User: How can a small helical binder cover a greasy protein surface while also satisfying the charged groups beside it? My target is a cyclic nucleotide-binding domain-containing protein from Spirochaetales.

Target sequence: MRIEERARYAATLEKVLAFKFLDALERDWILEHSEIIKADDGESIIEEGEVSPYLYAVLEGSANVLVHRDEKEIYICMIGAGEIVGEAGLFMNVKRTANVVACGETIVLRLKRDAFLEFLTRQPRGGSRMLLVIIYGLLKKLRDANQELAFERNADIGQDDIDDMVANMLLGSDPLP

Starting minibinder: MSDDKEEKKEVIKEIIKSLQEQIEFLLDYLAEHIDDDDDDNGELLKVFRRVFELQEKYNFIIN

In silico complex, binder last:
Amino acid sequence: MRIEERARYAATLEKVLAFKFLDALERDWILEHSEIIKADDGESIIEEGEVSPYLYAVLEGSANVLVHRDEKEIYICMIGAGEIVGEAGLFMNVKRTANVVACGETIVLRLKRDAFLEFLTRQPRGGSRMLLVIIYGLLKKLRDANQELAFERNADIGQDDIDDMVANMLLGSDPLP
Amino acid sequence: MSDDKEEKKEVIKEIIKSLQEQIEFLLDYLAEHIDDDDDDNGELLKVFRRVFELQEKYNFIIN
Repeated sequence: MRIEERARYAATLEKVLAFKFLDALERDWILEHSEIIKADDGESIIEEGEVSPYLYAVLEGSANVLVHRDEKEIYICMIGAGEIVGEAGLFMNVKRTANVVACGETIVLRLKRDAFLEFLTRQPRGGSRMLLVIIYGLLKKLRDANQELAFERNADIGQDDIDDMVANMLLGSDPLP
Repeated sequence: MSDDKEEKKEVIKEIIKSLQEQIEFLLDYLAEHIDDDDDDNGELLKVFRRVFELQEKYNFIIN
């Protein structure tokens, strides 16, 4: 159950935050070196405890993030179209910390570590931008986790700070466009 | 069942720690691999410093 026609998703890649600030040639390179995978409702995209060298991007649909503890499933959050998950697989050999399970029919892009490392070498401008946006995404996930933990107010990690960082970092560098 | 919220809080704390470790790893990776040749007008360094400052704030809140 796998979609093989990459060209169908070229425009969809523009909506993925990690790829948004790449130019068209850089995005085409990523698409050509990625796999497009269709997951049915309830199908596992990432399994907790697995070590795998992939980043995943949700192109269509959504997925639930779940953690198993003592035979219970604990729901953490949902990941929608345009968002990424499993990004540590590009740089670290660590066990996956959660299950990622398709919620309805879901289309994902899978990018292997070796392909990303090649991208960094061949297109260092795009690679650096992608890295910074990956870090921004991790900070956003961290903010969301802190807010859920605190439920209020001493966790004033401003959404403005994070949003301003993205707006200024890759497109809105102040002195030059 | 009455402690489902506490179990979820403990899992979220583990997730936060994992996210902090990933961010620190990537920031260290960027610090080792950012060259002046790749950083027009110091824009990457400015963003890198801003990300590091925000990550420091997250560390303070949790610990």

Expert: It has to match nonpolar shapes, such as the target's helical Leu131, Ile135 and Leu142, while accommodating the target's Arg69, Lys72 and Glu148. Every structure and binding verdict here comes from computation rather than experiment. Residues mentioned with numbers up to 63 are the binder's, and higher ones are the target's. Each candidate is compared with the template, the best design so far.

User: What does leucine 44 to tyrosine do in the second helix?

Expert: Predicted affinity is about the same, so the starting design remains the template. Leu44 rests against the target's Ser128 and Leu132, whereas tyrosine keeps only Ser128. That nonpolar contact with Leu132 appears dispensable.

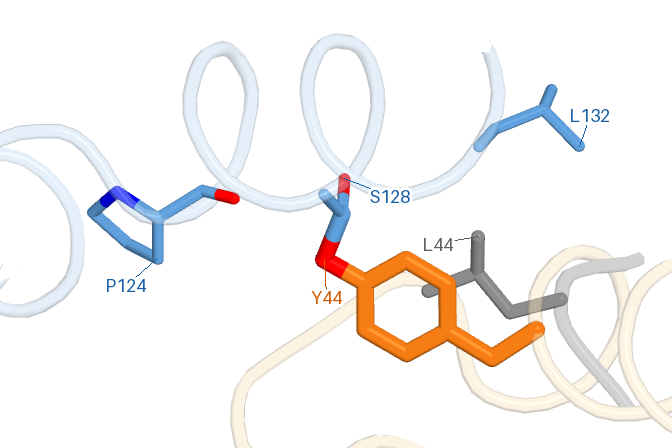
Leucine 44 (gray) to tyrosine (orange), with the target's Pro124, Ser128 and Leu132 in blue. Each close-up shows one of several predicted models, with close polar atoms joined by dashes; the description keeps to bonds found in a majority of the models.

User: And valine 11 to isoleucine, in the first helix?

Expert: The calculation has no real preference, and valine stays. Both residues meet Val67 and Arg69 on a target strand. Isoleucine's extra carbon also reaches Ile74, without evident benefit.

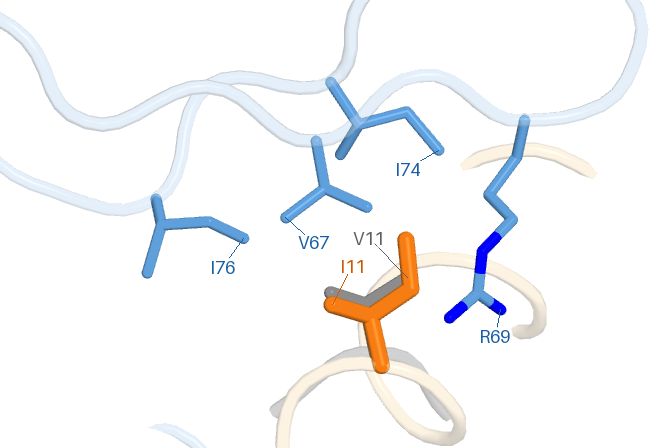
Valine 11 to isoleucine, beside the target's Val67, Arg69 and Ile74.

User: What about tyrosine 29 to leucine, farther along that helix?

Expert: Predicted affinity is higher, and this candidate becomes the template. Tyrosine touches the target's Leu120 and Leu131; leucine keeps both and adds Leu117. A compact aliphatic side chain may fit this leucine cluster better than a ring bearing a hydroxyl. Elsewhere, the binder's Gln22 gains a hydrogen bond to the backbone of Ala88.

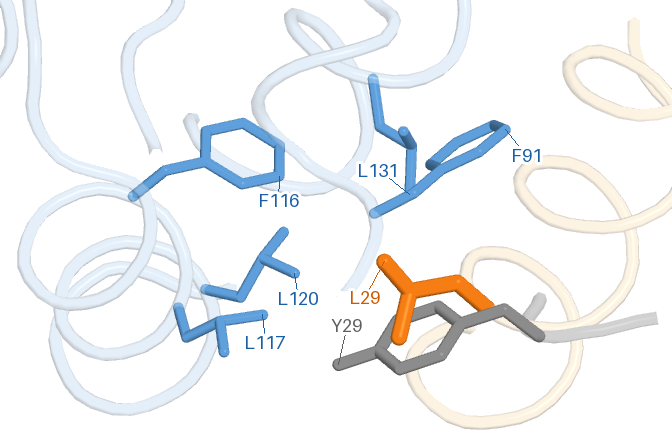
Tyrosine 29 to leucine, with the target's Leu117, Leu120 and Leu131.

User: How does phenylalanine 48 to tyrosine fare in the second helix?

Expert: It is level with the template by the score and is not kept. Phe48 only grazes the target's Leu132 in this template, and tyrosine finds no lasting partner for its ring or hydroxyl.

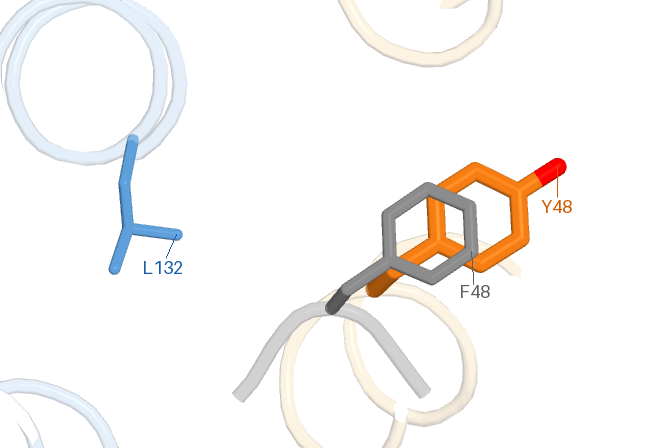
Phenylalanine 48 to tyrosine, near the target's Leu132.

User: Valine 51 to leucine, one turn along?

Expert: This substitution is expected to enhance affinity, and it joins Leu29 in the template. Either residue contacts the target's Leu139, and leucine actually gives up Ile162. However, the binder shifts, bringing its Phe48 against Leu132 and Ile135 and its Leu26 against Leu90. The benefit may come from this reseating of nonpolar side chains.

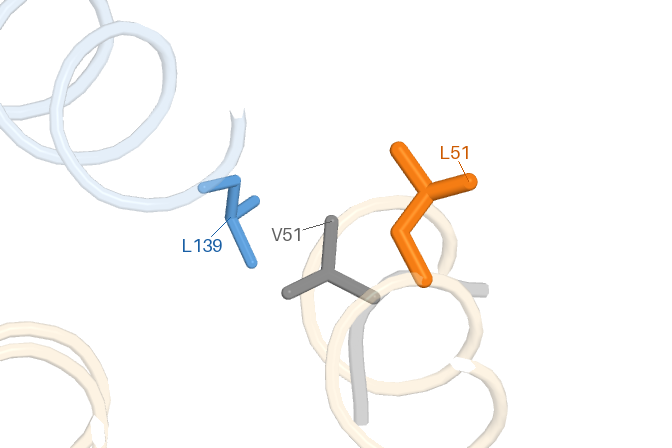
Valine 51 to leucine by the target's Leu139, with the old binder overlaid on the new pose.

User: What happens with lysine 9 to arginine in the first helix?

Expert: Expected affinity hardly moves, so lysine remains. Arginine preserves the contact with the target's Leu149 and adds a salt bridge to Asp156. Water competes for such charges, which may explain the lack of gain.

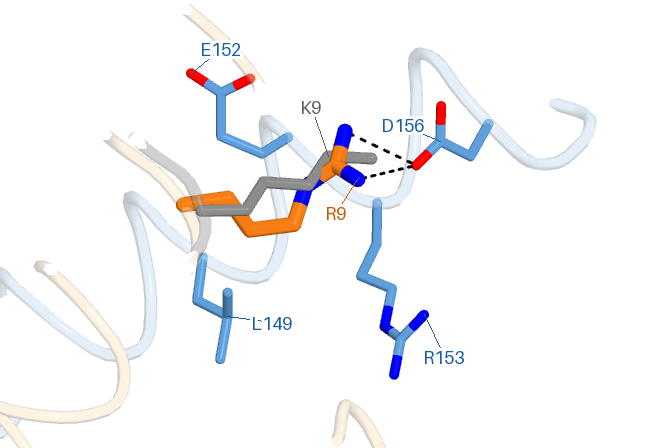
Lysine 9 to arginine, with the target's Leu149 and Asp156.

User: And isoleucine 34 to leucine, in the connecting loop?

Expert: The calculation disfavors it, and isoleucine stays. Ile34 brushes the target's Ser128, while leucine has no stable contact. The binder's Leu29 also loses Leu117, but these small changes do not clearly explain the result.

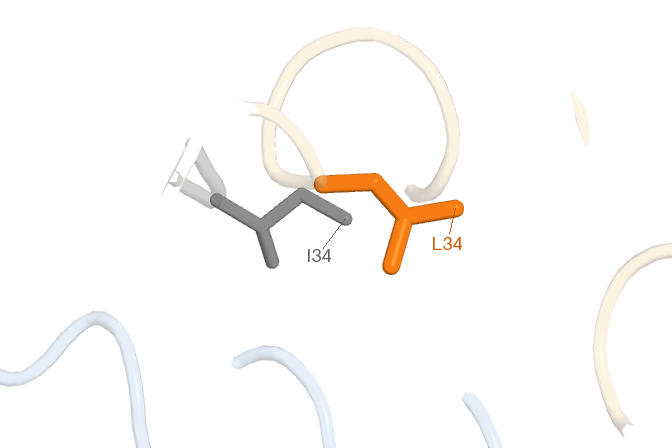
Isoleucine 34 to leucine, with the old binder overlaid on the new pose and no target residue close enough to draw.

User: What does reversing a first-helix charge do, with lysine 5 to glutamate?

Expert: Predicted affinity is essentially unchanged, as is the template. Lysine only skims the target's Glu152, and glutamate holds nothing steadily. The binder moves, gaining hydrogen bonds to Arg129 while its Phe48 leaves Leu132 and Ile135, possibly an even trade.

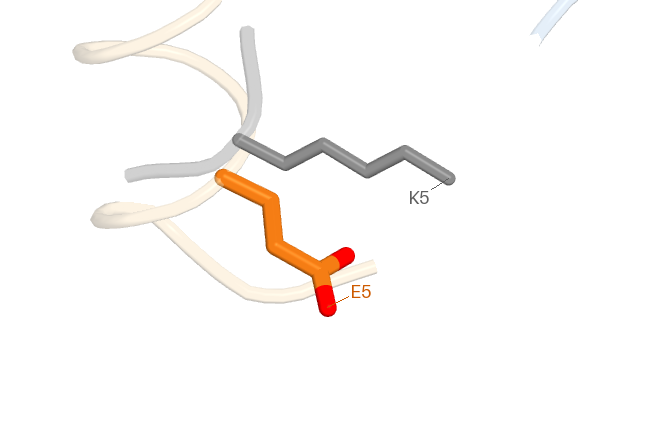
Lysine 5 to glutamate, with the old binder overlaid on the new pose and no target residue within drawing range.

User: Back at position 11, what about valine 11 to alanine?

Expert: Predicted affinity is lower, so valine is retained. Alanine still touches the target's Val67 but loses Arg69, and the pose changes. Since isoleucine is tolerated, this position seems to need at least valine's bulk.

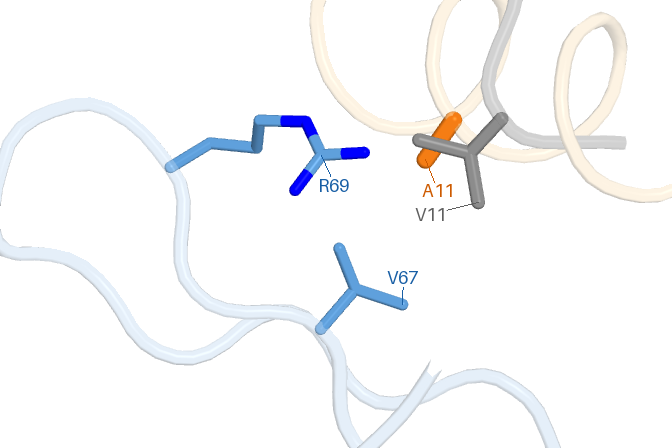
Valine 11 to alanine by the target's Val67 and Arg69, with the old binder overlaid on the new pose.

User: How does leucine 29 to isoleucine compare?

Expert: It is inferior by the score and is dropped. Of the target's Leu117, Leu120 and Leu131, isoleucine holds only the last, and the binder shifts. The two side chains are isomers, so shape is the likely cause: branching next to the backbone may keep isoleucine from reaching across the cluster.

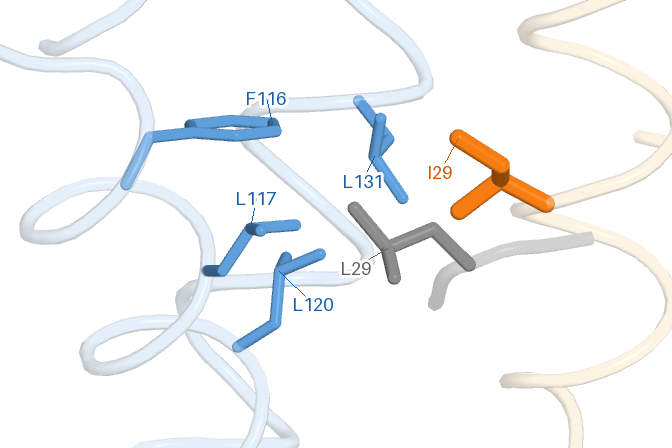
Leucine 29 to isoleucine, with the target's Leu117, Leu120 and Leu131.

User: Glutamate 7 to leucine, early in the first helix?

Expert: The calculation rates them alike, and glutamate stays. Glu7 forms a salt bridge with the target's Lys72 but sits near the negatively charged Asp70. Leucine removes both attraction and repulsion, lying against those residues plus Arg69 and Ile74. The effects may cancel.

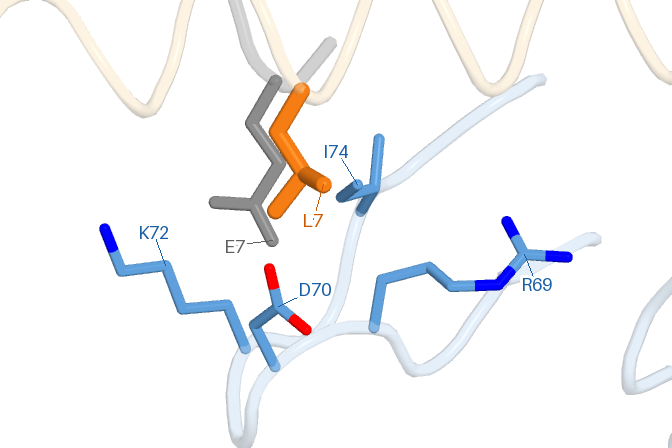
Glutamate 7 to leucine, among the target's Arg69, Asp70, Lys72 and Ile74.

User: What about asparagine 63 to leucine, at the binder's tail?

Expert: No appreciable change in affinity is expected, so the template stands. Asparagine lightly touches the target's Leu149 and Arg153, and leucine merely brushes Leu149, apparently burying too little to matter.

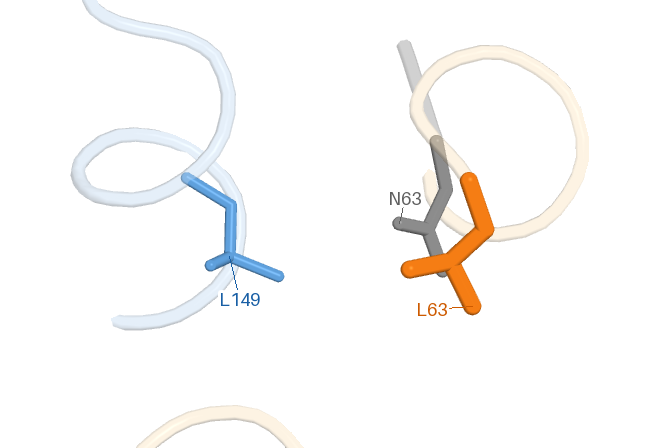
Asparagine 63 to leucine, near the target's Leu149.

User: And tyrosine 58 to valine, in the second helix?

Expert: Predicted affinity is far lower, and tyrosine is kept. Tyr58 lies against the target's Asn146, whereas valine meets Leu142. The binder's Phe48 also loses Leu132, Ile135 and Tyr136. The large ring may help seat this helix, and valine generally suits helices less well, though neither explanation is established.

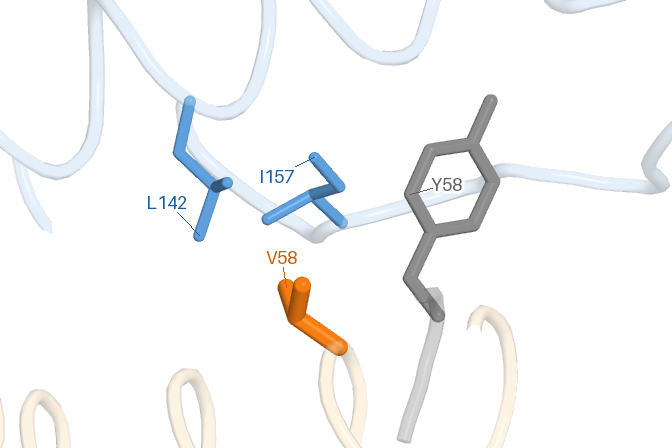
Tyrosine 58 to valine by the target's Leu142 and Ile157, with the old binder overlaid on the new pose.

User: What does glutamate 7 to tyrosine do?

Expert: It is expected to reduce affinity and is not adopted. Tyrosine touches the target's Lys72 without the salt bridge, and the binder shifts, losing contacts with Leu90 and Leu117. Unlike leucine, the ring seems to surrender the charge pair without broader local packing in return.

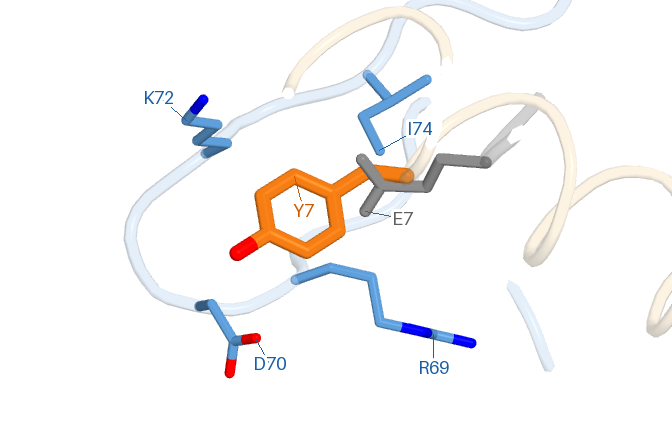
Glutamate 7 to tyrosine, with the target's Asp70, Lys72 and Ile74.

User: And glutamate 7 to arginine?

Expert: The score is comparable, leaving Glu7 in place. Arginine swaps the electrostatics, pairing with the target's Asp70 while approaching the positive Lys72, and it also contacts Arg69 and Ile74. Either charge thus meets one attractive and one repulsive neighbor.

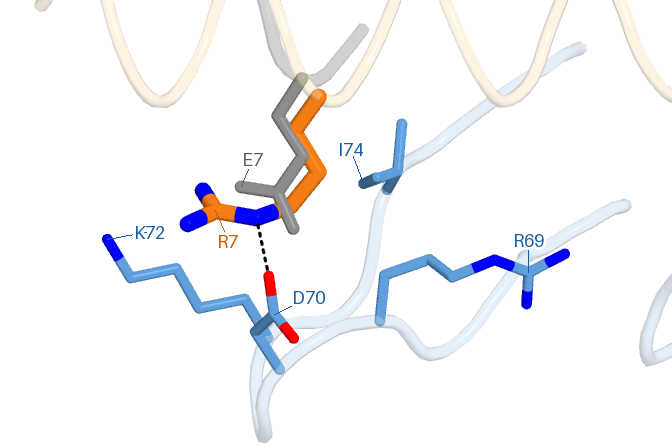
Glutamate 7 to arginine, among the target's Arg69, Asp70, Lys72 and Ile74.

User: How about isoleucine 16 to valine, midway along the first helix?

Expert: Predicted affinity holds about steady, and isoleucine remains. Valine keeps the target's Leu142 and Ala145 but loses Asn146 and Leu149. As the pose adjusts, the binder's Ile12 picks up Leu149, perhaps compensating.

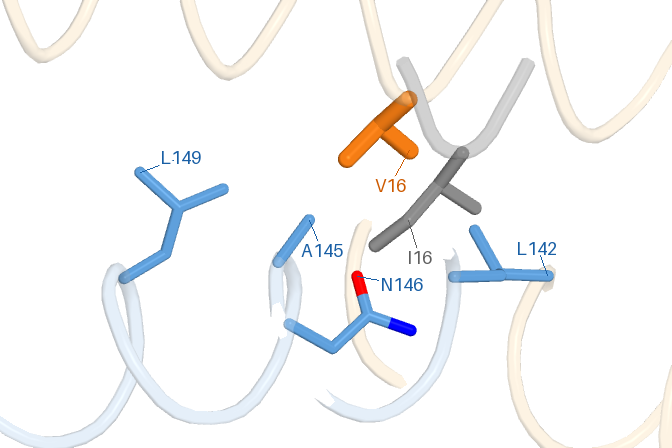
Isoleucine 16 to valine, with the target's Leu142, Ala145, Asn146 and Leu149.

User: Leucine 54 to phenylalanine, in the second helix?

Expert: This candidate is disfavored by the calculation and set aside. Leu54 scarcely reaches the target's Met169. Phenylalanine contacts Ile162, but the binder moves and its Phe48 leaves Leu132, Ile135 and Tyr136. Accommodating the ring may cost more than its contact returns.

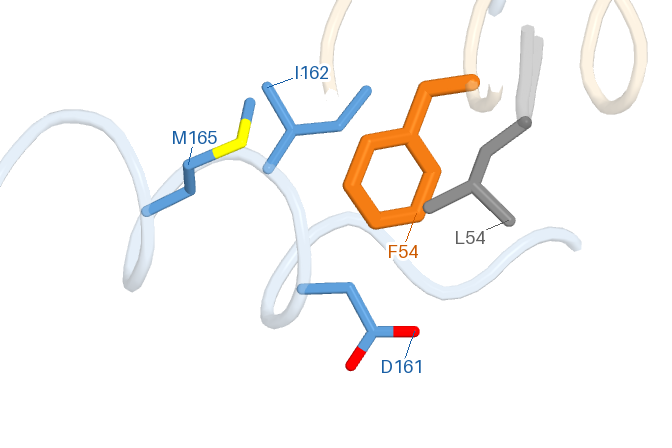
Leucine 54 to phenylalanine by the target's Ile162 and Met165, with the old binder overlaid on the new pose.

User: And leucine 54 to valine?

Expert: It roughly ties by the score, so leucine stays. Valine engages the target's Leu139, Gln159 and Ile162 in a shifted pose. Phe48 loses Leu132 and Ile135 here too, so that loss alone cannot explain the phenylalanine result. The smaller residue may simply be easier to fit.

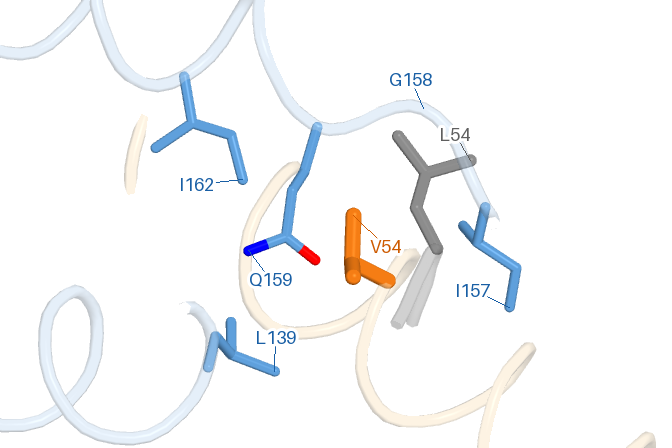
Leucine 54 to valine by the target's Leu139, Gln159 and Ile162, with the old binder overlaid on the new pose.

User: What about phenylalanine 25 to methionine, in the first helix?

Expert: Predicted affinity is lower, and phenylalanine is retained. Both touch Phe91 in a target loop, but with methionine the binder shifts, its Leu26 losing Leu90 and its Leu29 losing Leu117. A rigid aromatic ring may brace against Phe91 better than a flexible chain.

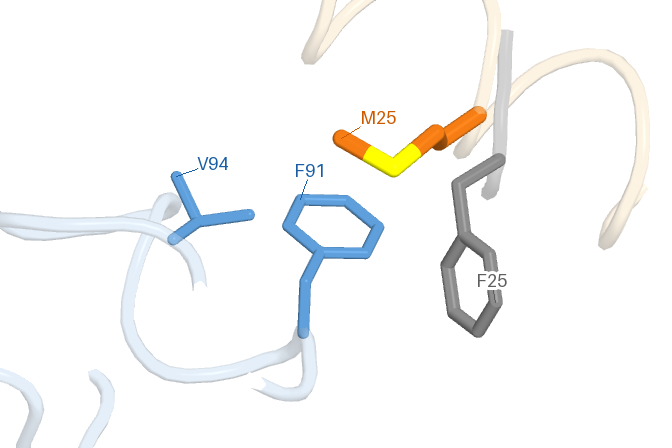
Phenylalanine 25 to methionine, beside the target's Phe91 and Val94.

User: Which design is best overall?

Expert: The one combining tyrosine 29 to leucine with valine 51 to leucine. Its predicted affinity is far higher than the starting design's, and its interface is modelled with confidence.

Final sequence: MSDDKEEKKEVIKEIIKSLQEQIEFLLDLLAEHIDDDDDDNGELLKVFRRLFELQEKYNFIIN

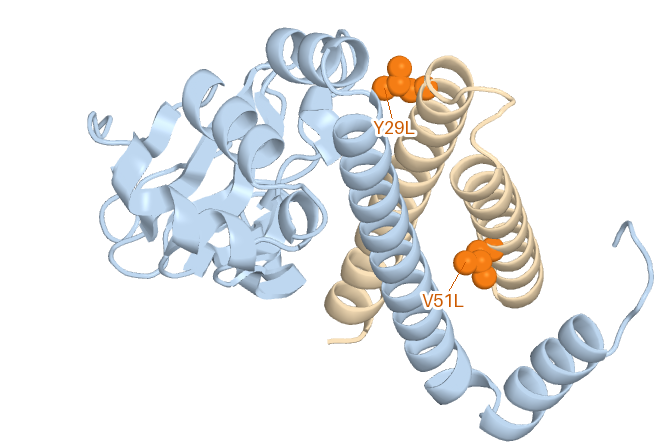
The final complex, with the target pale blue, the binder pale orange and the substituted Leu29 and Leu51 as orange spheres.

User: So what does this target want from a binder?

Expert: The predictions favor a well-fitted nonpolar face. The binder's Ile16, Leu19, Ile23, Leu26, Leu30, Phe48 and Phe52 cover the target helix from Ser128 to Leu149. Leucine is preferred at position 29, against the target's leucine cluster, and at 51, against Leu139. The calculation also favors keeping aromatic Phe25 and Tyr58, and at least valine's bulk at position 11.

Around that face, modelled salt bridges join the binder's Glu14 to Arg69 and Lys8 to Glu148, though no candidate tests them. Changing charged residues at positions 5, 7 and 9 brings no predicted gain.

The predictions argue against isoleucine at 29, leucine at 34, tyrosine at 7, phenylalanine at 54 and, most strongly, valine at 58. They favor side chains whose shape suits the local surface over added bulk or hydrophobicity alone.